# Editing a minibinder against the damage-inducible protein DinB

A methionine near the end of a helix marks the site studied here on the damage-inducible protein DinB from Ignavibacteria bacterium. A script edited a 67-residue minibinder against this site, and each trial was built on and compared with the reference, the best design up to that point. All structures and effects on binding were computational predictions, not measurements.

Target sequence: MKEYFIKLFRYNEWANNQVLEAFMQPFDNSEEVTRLFSHIISVQKLWLDRIQNNKVIFEFWNNYSVEGCIKISKESSSAWLRFLESLPEEGFSDKISYVNSKGEAYRNTIEDILAHVINHSTYHRAQIAMLLRKAEVVPPVTDYVFYRR

Starting binder sequence: SNMTPEEREENRILSEILEEIIPALVEKAKTGEQKRALRRIWLKITQGLPAKKALKEVIEYLKKYGQ

Predicted structure:
């Protein structure tokens, strides 16, 4: 399970870097794309903070600069990979208790949280691809199978 | 790669330095073209470009746009 999730999180880093490549050219609506990307990395960070009992900041729609997106994306991906490397196989079944921004209590396994982070990022990268296409930018290739070729 | 332990440590240190310098250069850049050139170098570093190659790209940036 560890090796599989490490592979998925390395894919997630690669896919986010593919999206960051779009900012290397000017395009209309870049502010909205930046907000969506900031959301991806903010949620990615929030879940690791929940797992590690760090202070959670409920700022899901931060407006990072492109530079901030590059920096925080790398920092967050590195922190996730370090966490996964240190997680024993029995740890994937550990349950994490947390509260949402409304104060409602939930409990999920680390395995389900890992799956959520990957799916959430993929969902919003698809929205970014739609916005890039509307701005007449060729969307980056982010399909998992191309990472594995 | 074939890097020695000493070369890997030098690469790590230089990469950390470049990741502090490049954002400062972006803040001082006068045009969007200049900012995008610097962002491109930075993104390559995060993707594993060796720090010595990244330094050469920063130097070429400074030669092209530096005053």

In the starting model, that methionine, target M24, was met by R36, R39 and R40 of binder helix 2. Further along this helix, W42 lay against target E67, I70 and K71, L43 against target L20 and E21, T46 against target K74, and Q47 against target N17. From binder helix 1, V26 touched target E67. All edits below refer to binder positions.

## Trial 1: V26K and R36Q

Predicted binding after V26K and R36Q was far worse than that of the reference. The variant could not be placed reliably on the target. A lysine near target E67 might have promised a salt bridge, but it replaced a compact nonpolar contact, while glutamine shortened the side chain that had reached target M24, Q25 and P26. Either edit could have been responsible.

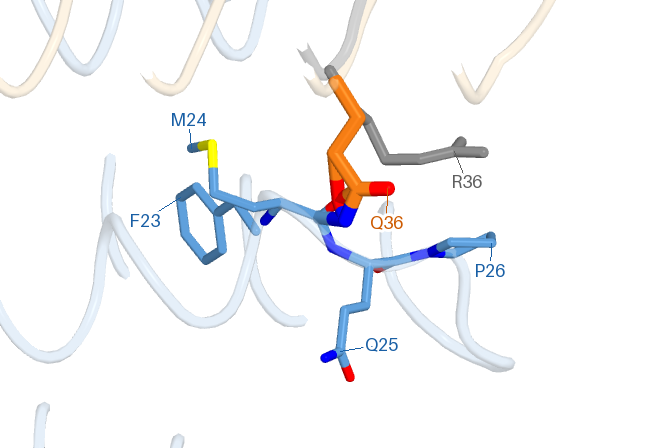
R36Q is shown near target F23, M24, Q25 and P26, with the old side chain gray, the new one orange and target residues blue. Here and below, any dashes link polar atoms that lie close in one sampled model; the description keeps to bonds found in a majority of the models.

## Trial 2: V26I and R36Y

The affinity of the V26I and R36Y variant was estimated to be higher than that of the reference. The slightly larger I26 still rested on target E67, and Y36 kept target M24 and Q25 but lost P26. Binder R39 gained a hydrogen bond to the target M24 backbone as R40 let go of that residue, and binder L43 also reached M24. The edits could not be credited separately, and both were carried forward.

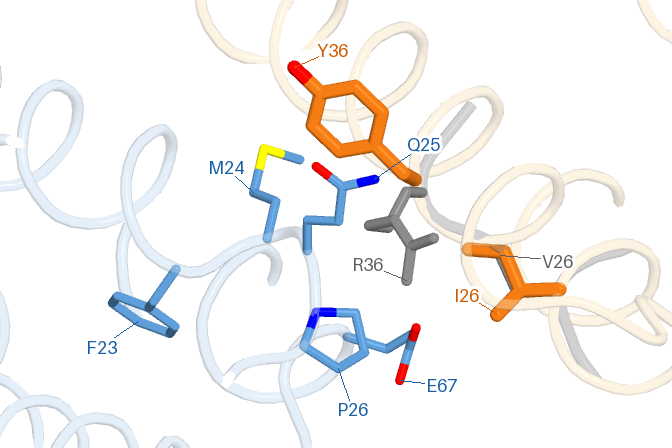
R36Y and V26I are shown with target F23, M24, Q25, P26 and E67.

## Trial 3: Y36R and R39W

The Y36R and R39W mutant looked like an improvement in predicted binding. In helix 2, W39 gave up the arginine's salt bridge to target E67 but hydrogen-bonded to it and lay across target M24, V66 and I70, a nonpolar patch plausibly suited to an indole ring. The restored R36 again reached target P26, and binder R40 recovered its bond to the target M24 backbone. This variant became the reference.

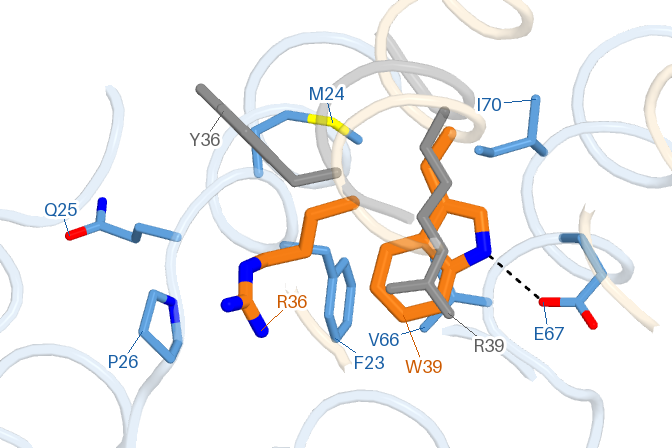
R39W and Y36R are shown with target F23, M24, Q25, P26, V66, E67 and I70.

## Trial 4: I26Y and R40L

The predicted effect of I26Y and R40L was much weaker binding. No dependable complex emerged. Tyrosine may have been too bulky beside target E67, and a leucine side chain could not donate a hydrogen bond to the target M24 backbone. The edits were not kept.

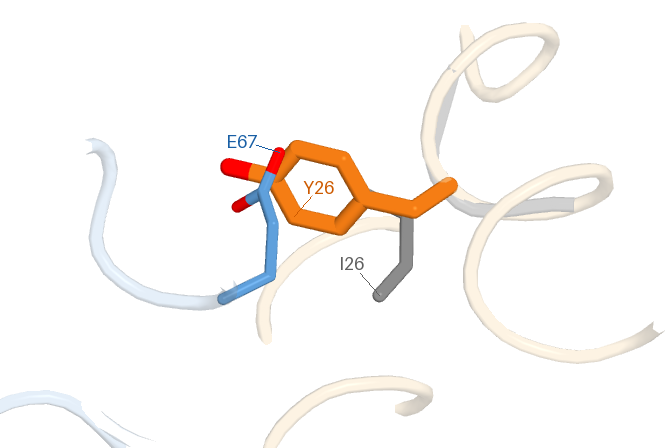
I26Y is shown beside target E67, with the variant laid onto the reference pose.

## Trial 5: P23L

A single edit, P23L, was made in helix 1, and the predicted outcome was a steep decline in binding. The proline had made no lasting contact with the target, and the variant's placement was uncertain, so the contacts offered no explanation. Proline stayed in the reference.

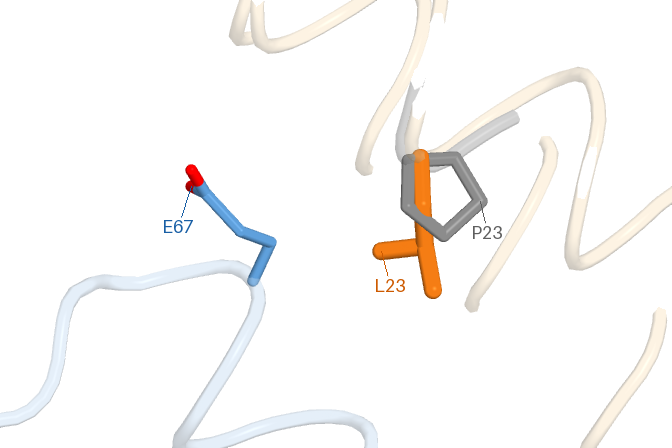
P23L is shown near target E67, with the variant laid onto the reference pose.

## Trial 6: R40Y and Q47W

Following R40Y and Q47W, the binder was expected to hold the target far less tightly. Its position on the target was unresolved. Large rings had replaced flexible polar side chains facing target M24 and N17, respectively, and either might have fitted poorly. Both edits were dropped.

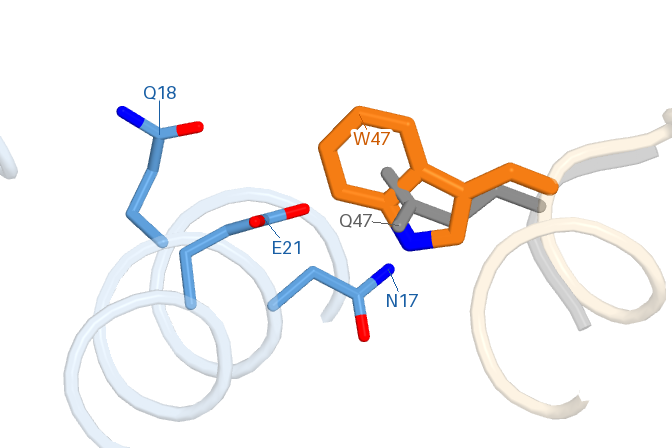
Q47W is shown near target N17, Q18 and E21, with the variant laid onto the reference pose.

## Trial 7: I26V and Q47N

Modelled binding after I26V and Q47N fell far below that of the reference. Each edit removed just one carbon, yet no reliable binding mode remained. The shorter side chains may have reached target E67 and N17 less well, although valine had touched E67 in the starting design. The reference was unchanged.

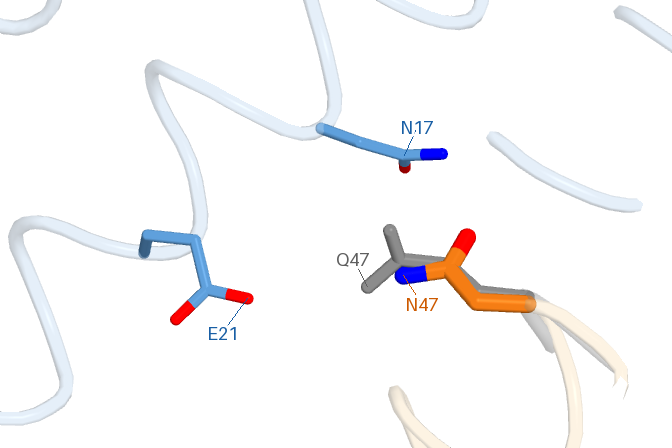
Q47N is shown near target N17 and E21, with the variant laid onto the reference pose.

## Trial 8: I26T and R36Y

The I26T and R36Y variant was estimated to have much lower affinity than the reference. It had no trustworthy placement. Threonine made the contact with target E67 smaller and more polar. Y36 had been accommodated in trial 2, but alongside binder R39 rather than W39, so neither edit could be cleared or kept.

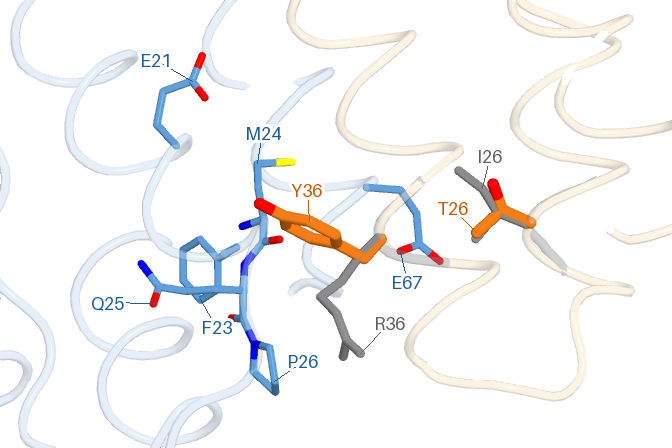
R36Y and I26T are shown with target E21, F23, M24, Q25, P26 and E67, with the variant laid onto the reference pose.

## Trial 9: R40Y

By prediction, R40Y alone looked like a large step backward. Y40 lay against target E21 and M24 and hydrogen-bonded to target Q25, but the bond to the M24 backbone was gone. The new contacts apparently did not replace what arginine offered, and this edit could by itself have accounted for trial 6. R40 was retained.

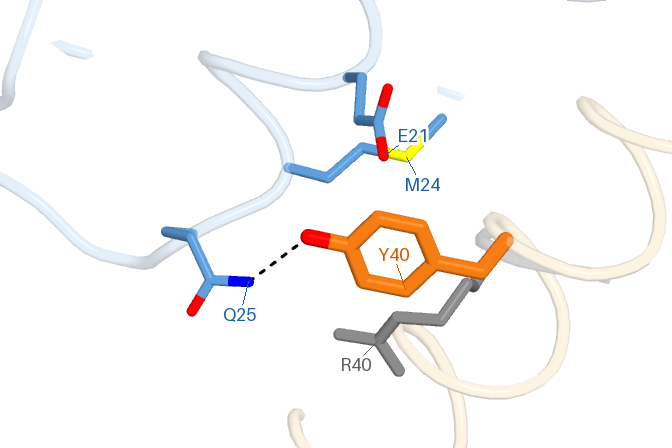
R40Y is shown with target E21, M24 and Q25.

## Trial 10: W42L

The computed effect of W42L was stronger binding. Leucine kept the contacts with target E67 and I70 but not K71, while binder W39 newly reached target F23. The smaller side chain may have let helix 2 settle more comfortably against the target. L42 entered the reference.

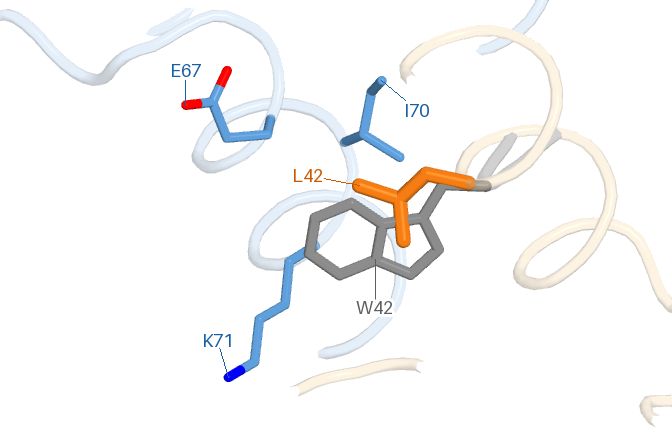
W42L is shown with target E67, I70 and K71.

## Trial 11: P23E and L43F

P23E and L43F were introduced together, and the computed outcome was an improvement in binding. E23 formed a salt bridge with target K71, as did the unedited binder E19. F43 added target N17 to the leucine's contacts with L20, E21, M24 and I70. Binder Q47 now hydrogen-bonded to target N17, while T46 lost its backbone bond to target K74. Charge pairing or the larger ring could have helped, and both edits were carried forward.

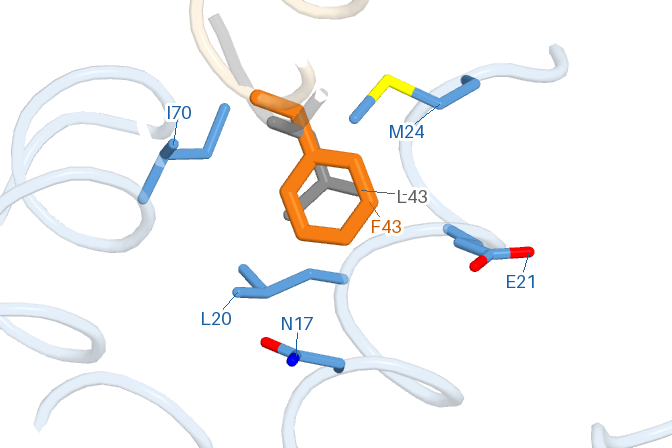
L43F is shown with target N17, L20, E21, M24 and I70.

## Trial 12: E19A and R36T

With E19A and R36T, the binder was predicted to bind far less tightly. Alanine abolished the salt bridge from position 19 to target K71, and the short T36 only grazed target M24, Q25 and P26. Contact thus thinned on both binder helices, which probably explained the loss. Neither edit was kept.

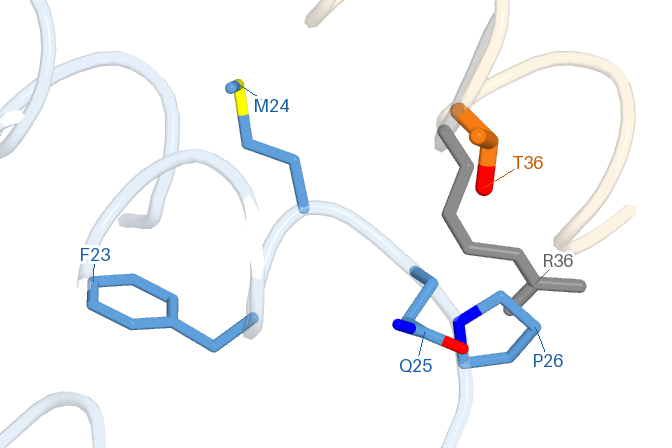
R36T is shown near target F23, M24, Q25 and P26.

## Trial 13: E19K and F43Y

Predicted binding after E19K and F43Y was much poorer than that of the reference. No credible complex was obtained. K19 might have been repelled by target K71, and Y43 would have brought a hydroxyl toward the nonpolar target L20, M24 and I70. The reference stood.

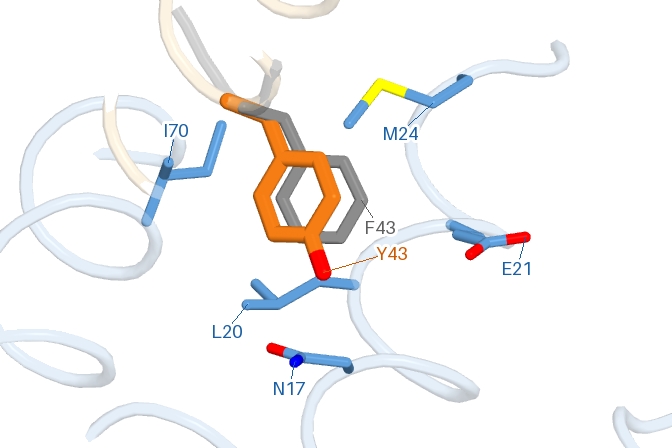
F43Y is shown with target N17, L20, E21, M24 and I70, with the variant laid onto the reference pose.

## Trial 14: R40E and F43L

The estimated affinity of the R40E and F43L variant was lower than that of the reference. E40 still touched target M24, while L43 lost target N17 and M24, and binder T46 regained its bond to target K74. A negative charge near target E21 may have been unfavorable, but its effect was not separated from that of the leucine. The variant was set aside.

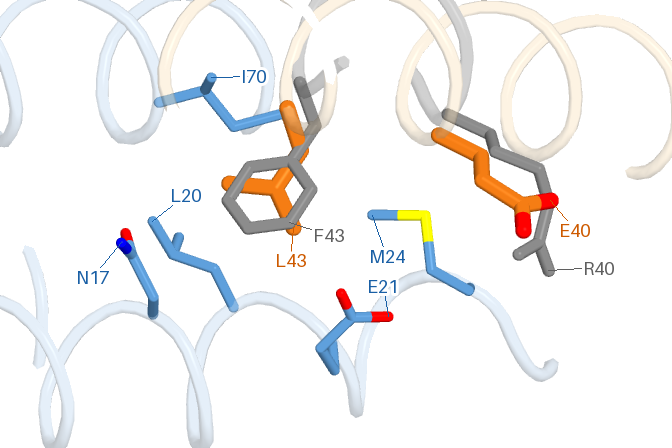
F43L and R40E are shown with target N17, L20, E21, M24 and I70.

## Trial 15: E19W and E23D

The E19W and E23D mutant looked about even with the reference in predicted binding. The salt bridges to target K71 disappeared, and D23 merely brushed target E67. W19 instead lay against target I70 and K71, so nonpolar contact may have compensated for the lost charge pairing. The reference was kept.

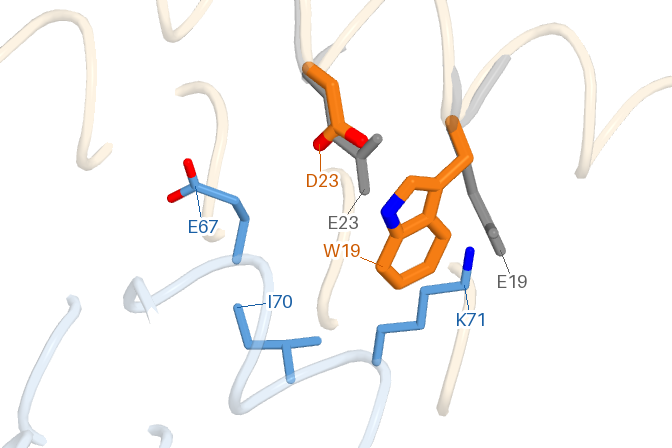
E19W and E23D are shown with target E67, I70 and K71.

## Trial 16: E23L and F43L

The predicted effect of E23L and F43L was tighter binding. L23 traded a salt bridge for packing against target E67 and K71, presumably along their hydrocarbon stems. L43 touched target L20, E21, M24 and I70, and binder T46 again bonded to target K74. Both edits were adopted.

This design differed from that of trial 10 only by leucine in place of proline at position 23, so that leucine was favorable here. It differed from the trial 5 variant only by W42L. Since positions 23 and 42 both faced target E67 and K71, the tryptophan may have left too little room for L23.

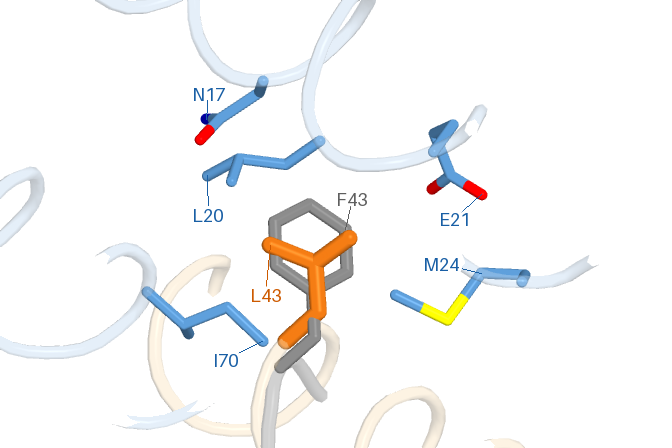
F43L is shown with target N17, L20, E21, M24 and I70.

## Trial 17: I26V and R36K

I26V and R36K were made together, and the predicted outcome was a sharp decline in binding. The variant could not be positioned with confidence. Lysine kept the charge but lacked the flat guanidinium group of arginine, which may have mattered near target M24, Q25 and P26. Valine also offered less bulk toward target E67. Both edits were rejected.

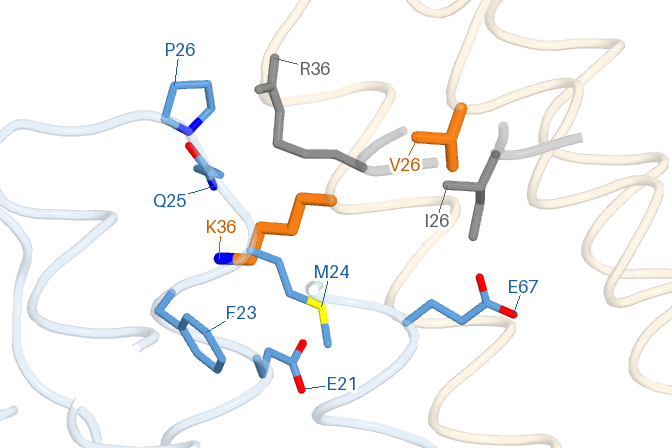
R36K and I26V are shown with target E21, F23, M24, Q25, P26 and E67, with the variant laid onto the reference pose.

## Trial 18: L23I and R36Y

Following L23I and R36Y, the binder was expected to bind far more weakly. I23, branched closer to its backbone, lost target E67 and only skimmed K71. Y36 lost target P26 and, as in trial 2, binder R40 disengaged from target M24. This time no arginine was present at position 39 to take over the backbone bond, a possible reason for the different result. The reference was unchanged.

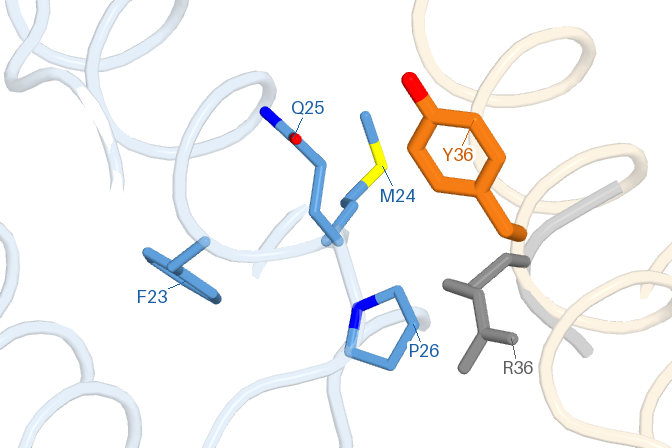
R36Y is shown with target F23, M24, Q25 and P26.

## The resulting design

The best design overall came from trial 16 and differed from the start by P23L, V26I, R39W and W42L. Its predicted binding was far better than that of the starting binder, and its interface was modelled with confidence.

Final binder sequence: SNMTPEEREENRILSEILEEIILALIEKAKTGEQKRALWRILLKITQGLPAKKALKEVIEYLKKYGQ

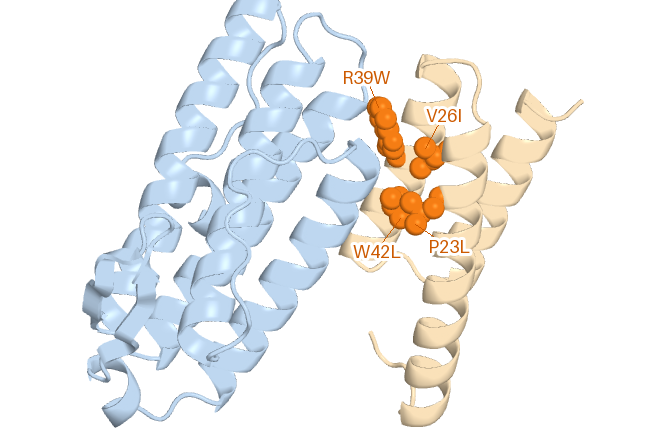
The whole final complex is shown with the target pale blue, the binder pale orange and the side chains that differ from the start as orange spheres.

## What the target wants from a binder

The predictions favored a binder that surrounds target M24 and covers the neighboring V66, E67, I70 and K71. On binder helix 2, this meant arginine at 36 to reach target Q25 and P26, tryptophan at 39 across the nonpolar patch, and arginine at 40 to bond to the M24 backbone. Leucine was preferred to tryptophan at 42, and leucine or phenylalanine served at 43, over target L20 and I70. T46 and Q47 extended the interface to target K74 and N17.

On binder helix 1, the predictions favored isoleucine at 26 and leucine at 23, the latter only with leucine at 42. Glutamate at 19 paired with target K71, although a variant with tryptophan there fared comparably.

The clearest choices to avoid were tyrosine at 40, and L23 together with W42. Predicted binding also fell in every variant that replaced I26, R40 or Q47, or replaced R36 once W39 was present. Most of those trials carried a second edit, so they argue for caution at these positions without assigning blame.